The target is translation initiation factor IF-1 from Chlorobium luteolum, and the binder is a nanobody.

Target sequence: MAKEEAIEIEGVILEALPNAQFKVKLENSLEVLAHVSGKIRMHYIRILPGDKVKVQISPYDISKGRITYRYK

Starting nanobody sequence: QVQLVQSGGGLVQAGGSLRLSCAASVRLSSIFYMGWYRQAPGKQRELVADIFINGTTQYADSGKGRFTISRDNAKNTVYLQMNRLKPEDTAVYYCHARLIGRSGEKAWGQGTQVTVSS

The two are predicted to dock like this:
Amino acid sequence: MAKEEAIEIEGVILEALPNAQFKVKLENSLEVLAHVSGKIRMHYIRILPGDKVKVQISPYDISKGRITYRYK
Amino acid sequence: QVQLVQSGGGLVQAGGSLRLSCAASVRLSSIFYMGWYRQAPGKQRELVADIFINGTTQYADSGKGRFTISRDNAKNTVYLQMNRLKPEDTAVYYCHARLIGRSGEKAWGQGTQVTVSS
């Protein structure tokens, strides 16, 4: 299924946007718009500019992503 | 393990053109993004251009308007056309690929020297 083909790629938060969205610069310098995952919300993890994160991206829609992890 | 084999490169006068090629040992449909980084002596490796599995391209500002990345899926090959070359484009150019999937295997080509004389 398409969900199992999603990739995880590392990035850095560039800015926080309205509606719990973030602009993220990925390891390959692509900038994407990302939402936080339910896991991030469930653990009350704050996401700030400069944070290193993992982003899940579908290979079929690379314009959007989902933040699944924040590195310390 | 994915192998990336580069060809092209060499010495060219300023204002000239070169085309770099990078052939992958897997189908391009297995690659999330593929493209080039470059590294000049004493400098950090920097992005030049990428092409993504969905055909989207991106370019670093340094080559924007002069460089074009493209692909031939039948040949599992990605090309970088570099026009109006400048001496500051002199570097070793490395082909780079990241596979789709959770593991995200990454591969680098062997590197090819591009030298632009003034």

Every structure and every outcome described here is computed, not measured, so experiments could tell a different story.

## Variant 1: position 102

The first substitution is lysine in place of Arg102, in CDR3 of the nanobody. In the starting design, which is the first parent sequence, Arg102 forms a salt bridge with Glu8 on one of the target's strands.

The variant ranks about level with its parent, so the parent sequence stays as it was. Lys102 still lies against Glu8, although the model no longer shows a salt bridge. Both side chains are positively charged, which probably explains why the acidic Glu8 accepts either one.

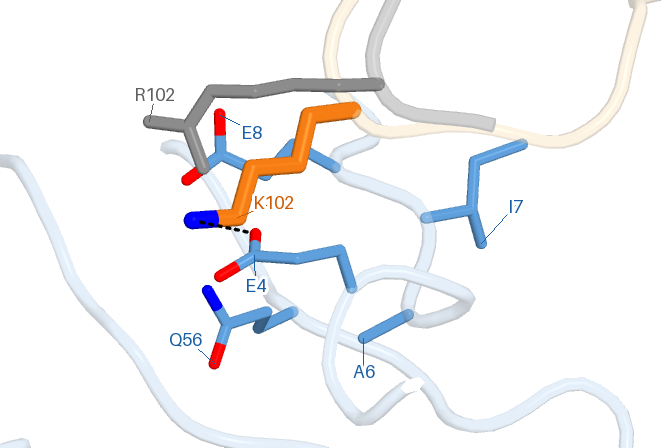
Lysine in place of the nanobody's Arg102, with the old side chain in gray, the new one in orange, and target residues including Ile7, Glu8 and Gln56 in blue. Each close-up shows one of several predicted models, with close polar atoms joined by dashes; a bond that most other predictions lack is treated as absent in the text.

## Variant 2: position 58

Next comes isoleucine in place of Gln58, in CDR2. The side chain of Gln58 hydrogen-bonds to the backbone of the target's Asn28, in a loop beside the strand residues Ser29 and Leu30.

This substitution is predicted to be harmless, neither raising nor lowering the ranking, and it is not carried forward. Ile58 gives up the hydrogen bond and rests against Leu30 instead. A plausible reading is that the new hydrophobic contact makes up for the lost polar one.

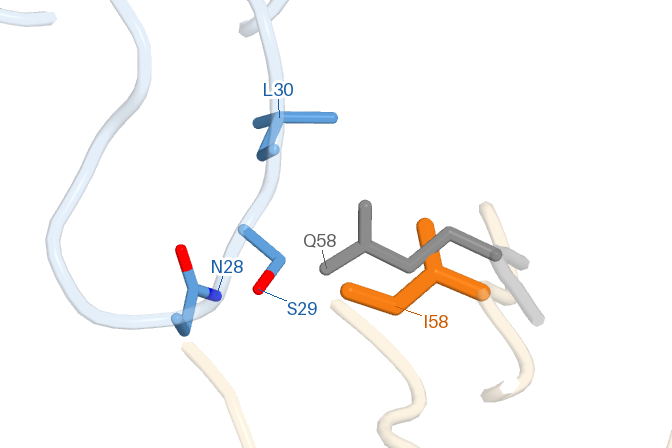
Isoleucine in place of the nanobody's Gln58, near target residues Asn28, Ser29 and Leu30.

## Variant 3: positions 54 and 58

Two CDR2 substitutions arrive together: valine in place of Asn54 and valine in place of Gln58. Asn54 touches the target's Ile62, while Gln58 makes the hydrogen bond to the Asn28 backbone described above.

The pair is predicted to boost binding, and the variant becomes the new parent sequence. Val54 keeps Ile62 and adds Tyr60, and Val58 packs against Leu30. Two polar side chains have given way to hydrophobic ones beside hydrophobic target residues, which likely suits this surface. Isoleucine alone at position 58 changed little, which hints that Val54 matters here, but valine was not tried at either position by itself.

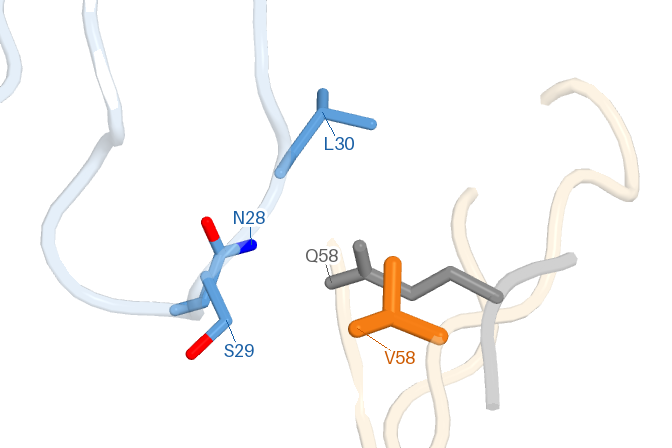
Valine in place of the nanobody's Gln58, near target residues Asn28, Ser29 and Leu30.

## Variant 4: positions 54 and 58

The same two positions change again, with proline in place of Val54 and asparagine in place of Val58. In the parent sequence, Val54 lies against Tyr60 and Ile62, and Val58 against Leu30.

Predicted affinity decreases sharply, and the parent sequence is kept. The model finds no binding arrangement it can trust, so there are no new contacts to interpret. Asparagine is polar where valine met Leu30, and proline is rigid; either could contribute, and the pair does not separate them.

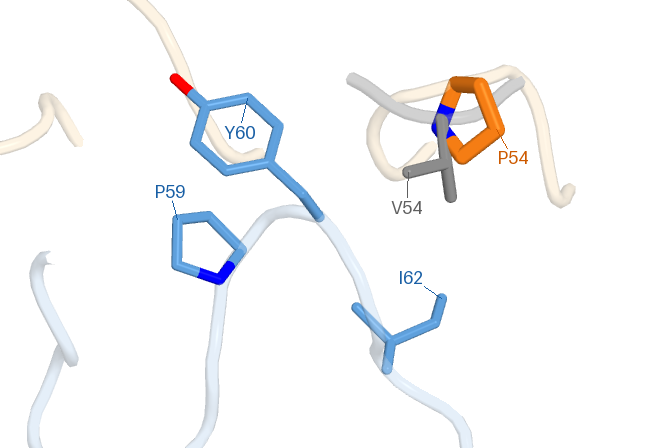
Proline in place of the nanobody's Val54, laid onto the earlier design's pose, near target residues Pro59, Tyr60 and Ile62.

## Variant 5: positions 52 and 98

This variant carries methionine in place of Phe52, in CDR2, and tyrosine in place of Arg98, in CDR3. Phe52 packs against Asn28, Leu30 and Ile62. Arg98 has two roles: its side chain hydrogen-bonds to the backbone of Glu8 and forms a salt bridge with Glu27.

The combination ranks about the same as the parent sequence, which remains in place. Met52 retains only Leu30. Tyr98 keeps the hydrogen bond to the Glu8 backbone, loses the salt bridge and gains contact with Ile7. Elsewhere, Phe32 now reaches Ile57, and Ile100 reaches Ile7. These gains may offset the losses, though the contacts cannot say how each substitution fares alone.

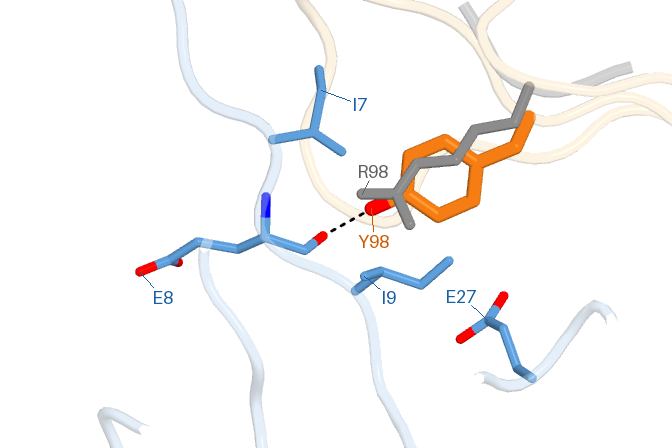
Tyrosine in place of the nanobody's Arg98, near target residues Ile7, Glu8, Ile9 and Glu27.

## Variant 6: position 32

Here a single substitution puts leucine in place of Phe32, in CDR1. Phe32 sits among three hydrophobic target residues: Ile7, Pro59 and Ile62.

The change is predicted to be strongly harmful, and the parent sequence stands. No dependable pose emerges for Leu32. Leucine is also hydrophobic, so greasiness alone does not seem to be enough; the likelier loss is the broad aromatic ring that phenylalanine offers to this cluster.

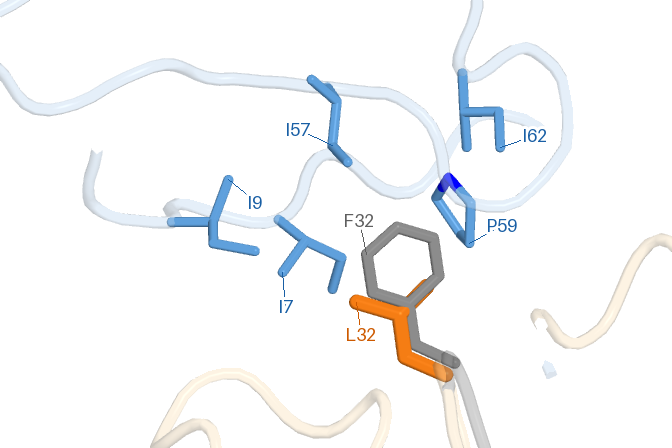
Leucine in place of the nanobody's Phe32, near target residues Ile7, Ile9, Ile57, Pro59 and Ile62.

## Variant 7: positions 98 and 100

Two CDR3 substitutions are combined: phenylalanine in place of Arg98 and valine in place of Ile100. Arg98 holds the Glu8 backbone and Glu27, as before, and Ile100 packs against Pro59.

The variant ranks far worse, and nothing is carried forward. Again the model offers no reliable placement. Phenylalanine can neither pair with the acidic Glu27 nor hydrogen-bond through its side chain to the Glu8 backbone, as tyrosine did at this position. That is a reasonable suspect, but the shorter valine at position 100 may share the blame.

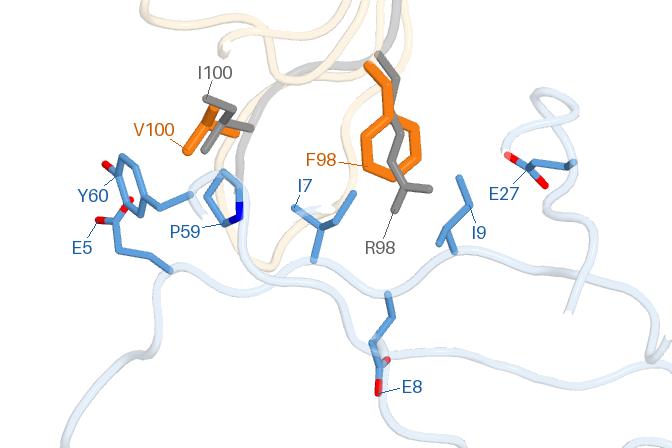
Phenylalanine in place of the nanobody's Arg98 and valine in place of its Ile100, near target residues including Ile7, Glu8, Glu27 and Pro59.

## Variant 8: positions 50 and 98

Asparagine in place of Asp50, in CDR2, is paired with tryptophan in place of Arg98. Asp50 makes only marginal contact with the target's Asn28, whereas Arg98 still engages the Glu8 backbone and Glu27.

This pair is expected to hurt binding badly, so the parent sequence is retained. The predicted complex is too uncertain to yield contacts. Tryptophan brings bulk and no positive charge to a spot next to Glu27, which may be the problem, although the loss of negative charge at position 50 cannot be ruled out.

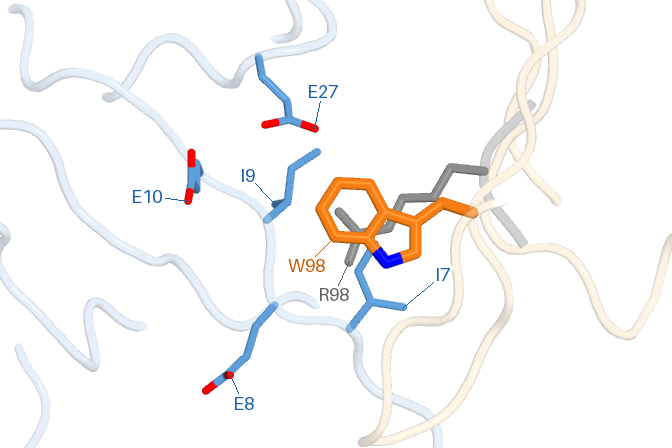
Tryptophan in place of the nanobody's Arg98, near target residues Ile7, Glu8, Ile9, Glu10 and Glu27.

## Variant 9: position 56

Arginine in place of Thr56, in CDR2, is the only substitution here. Thr56 touches Ile62 in a loop of the target.

The ranking barely moves, and the parent sequence carries on unchanged. Arg56 also lies against Ile62 and picks up no other partner. The added positive charge finds no acidic residue to pair with in the model, which fits the flat result.

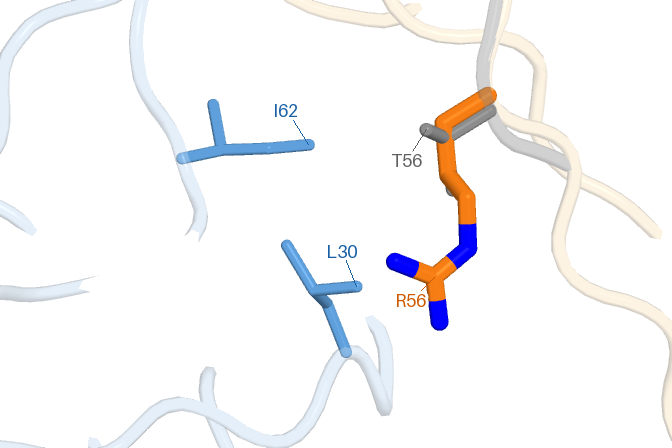
Arginine in place of the nanobody's Thr56, near target residues Leu30 and Ile62.

## Variant 10: positions 56 and 100

Isoleucine in place of Thr56 is tested together with leucine in place of Ile100. Thr56 meets Ile62, and Ile100 meets Pro59.

The pair is predicted to be helpful, and it is carried forward as the new parent sequence. Both new side chains keep the old partners. Around them, Arg98 loses its salt bridge with Glu27 but now packs on Ile7, and the backbone of Arg102 gains a hydrogen bond with the backbone of Glu8. Ile56 is more hydrophobic than threonine, which probably suits Ile62. How much leucine at position 100 adds is unknown.

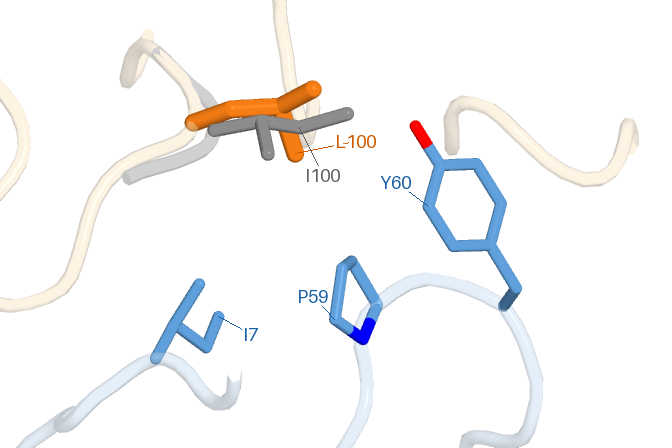
Leucine in place of the nanobody's Ile100, near target residues Ile7, Pro59 and Tyr60.

## Variant 11: positions 33 and 52

Asparagine in place of Tyr33, in CDR1, comes with glycine in place of Phe52. Tyr33 hydrogen-bonds to Glu27 and packs against Asn28; Phe52 covers Leu30 and Ile62.

Predicted binding drops steeply, and the parent sequence holds. No credible pose is available. Glycine has no side chain with which to cover Leu30 and Ile62, and asparagine is much smaller than tyrosine, so lost contact area is a likely cause, with the two shares unresolved.

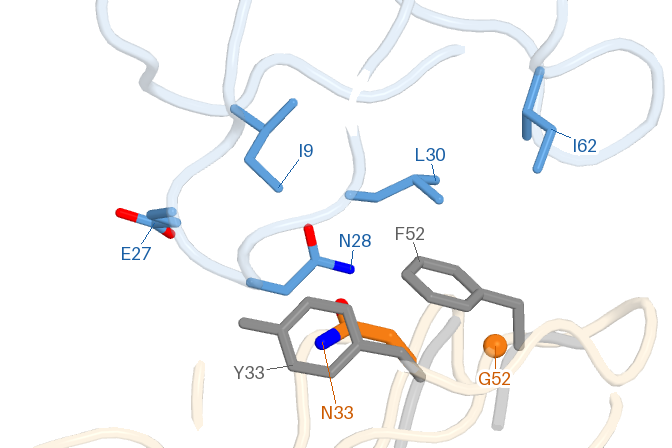
Asparagine in place of the nanobody's Tyr33 and glycine in place of its Phe52, near target residues including Glu27, Asn28, Leu30 and Ile62.

## Variant 12: positions 33 and 52

Both positions change once more, now to histidine in place of Tyr33 and isoleucine in place of Phe52. The parent contacts are those just described.

The variant is predicted to be about as good as its parent, and it is not adopted. His33 still packs on Asn28 but drops the hydrogen bond to Glu27. Ile52 keeps Leu30 and releases Ile62, which Val54 also stops touching. With contacts lost and none gained, the model's picture does not explain why the ranking holds.

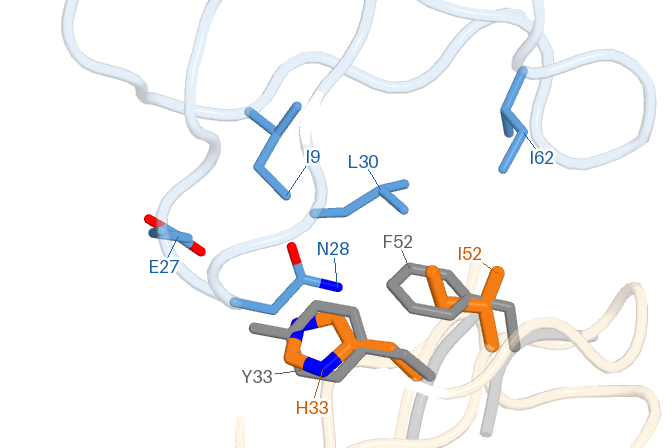
Histidine in place of the nanobody's Tyr33 and isoleucine in place of its Phe52, near target residues including Glu27, Asn28, Leu30 and Ile62.

## Variant 13: position 33

Threonine in place of Tyr33 tests this CDR1 position alone. The tyrosine still bonds to Glu27 and packs on Asn28.

The substitution is predicted to diminish binding, and the parent sequence stays. Thr33 makes no lasting contact with the target, and Val58 also lets go of Leu30. Threonine is probably too small to replace the aromatic side chain here.

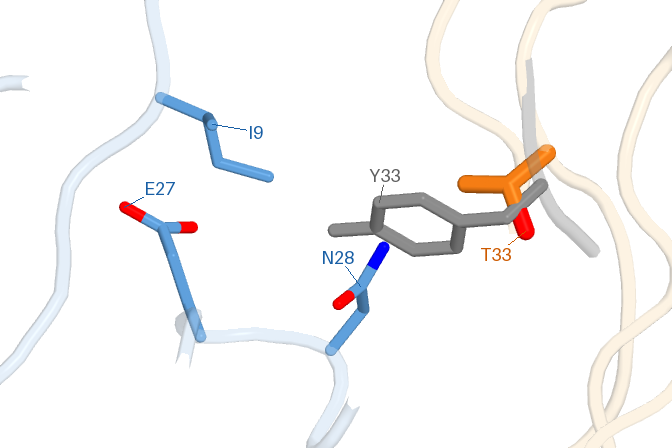
Threonine in place of the nanobody's Tyr33, near target residues Ile9, Glu27 and Asn28.

## Variant 14: positions 54 and 56

Proline in place of Val54 is joined by threonine in place of Ile56. Val54 spans Tyr60 and Ile62, and Ile56 packs on Ile62.

The variant ranks worse than the parent sequence, which is kept. Pro54 holds on to Ile62 but loses Tyr60, while Thr56 still touches Ile62. Less hydrophobic contact in this corner is a fair explanation, without showing which substitution costs more.

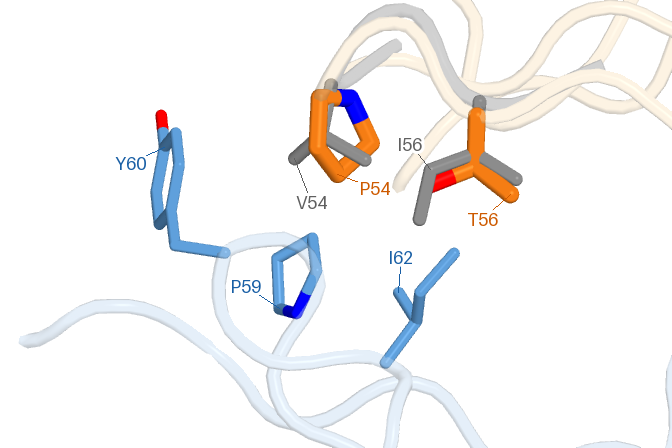
Proline in place of the nanobody's Val54 and threonine in place of its Ile56, near target residues Pro59, Tyr60 and Ile62.

## Variant 15: position 52

Methionine in place of Phe52 now appears on its own. Phe52 packs against Leu30 and Ile62.

Predicted affinity increases, and the variant becomes the parent sequence. Met52 keeps Leu30 but gives up Ile62, so the contacts do not account for the gain. Methionine is at least still hydrophobic, in keeping with its remaining neighbor.

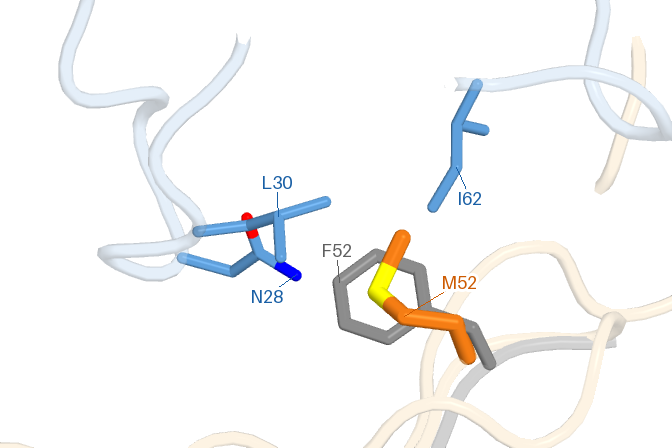
Methionine in place of the nanobody's Phe52, near target residues Asn28, Leu30 and Ile62.

## Variant 16: positions 30 and 103

Aspartate in place of Ser30, in CDR1, is combined with alanine in place of Ser103, in CDR3. Neither serine makes steady contact with the target.

The ranking is essentially unchanged, and the parent sequence is kept. The new residues do not engage the target either, which is consistent with their small effect.

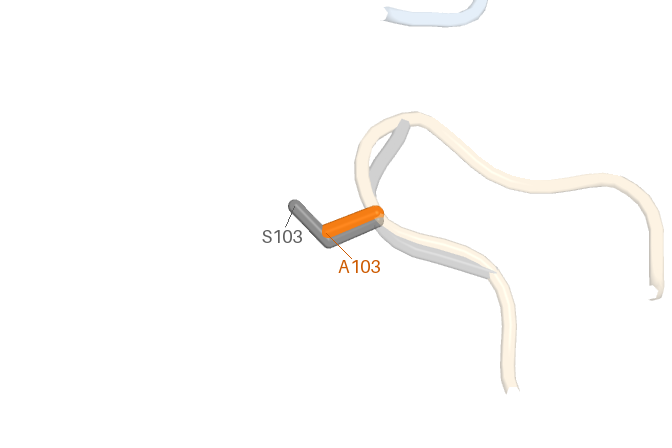
Alanine in place of the nanobody's Ser103, with no target residue close enough to be drawn.

## The best design

The best design is therefore the variant 15 sequence, which is predicted to be far better than the start. It differs by Met52, Val54, Ile56, Val58 and Leu100, and its modelled interface deserves moderate confidence.

Final nanobody sequence: QVQLVQSGGGLVQAGGSLRLSCAASVRLSSIFYMGWYRQAPGKQRELVADIMIVGITVYADSGKGRFTISRDNAKNTVYLQMNRLKPEDTAVYYCHARLLGRSGEKAWGQGTQVTVSS

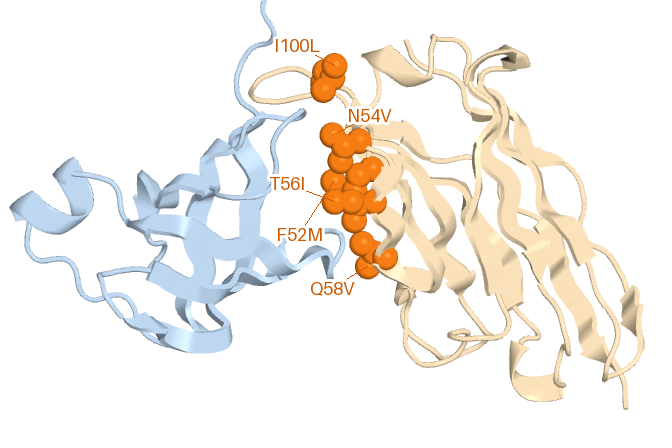
The whole final complex, with the target in pale blue, the nanobody in pale orange, and the side chains that differ from the start shown as orange spheres.

## What this target wants from a binder

The predictions favor a hydrophobic center with charged and polar contacts at its edge. Position 32 calls for phenylalanine against Ile7, Pro59 and Ile62; even leucine fails there. Position 33 favors tyrosine beside Glu27 and Asn28. Threonine is worse, while histidine passes only in company with Ile52.

In CDR2, hydrophobic side chains suit Leu30, Tyr60 and Ile62: methionine at 52, valine at 54 and 58, and isoleucine at 56. Proline at 54 appears in two losing pairs and is best avoided, as is glycine at 52, though neither was tested alone. Leucine at 100, against Pro59, belongs to a winning pair.

Near Glu8 and Glu27, positive charge is the safer choice. Arginine serves well at 98, where tyrosine is tolerated alongside Met52 but phenylalanine and tryptophan occur only in failed pairs. Position 102 accepts arginine or lysine. Lys106 forms a salt bridge with Glu27 but was never varied, so its importance remains open.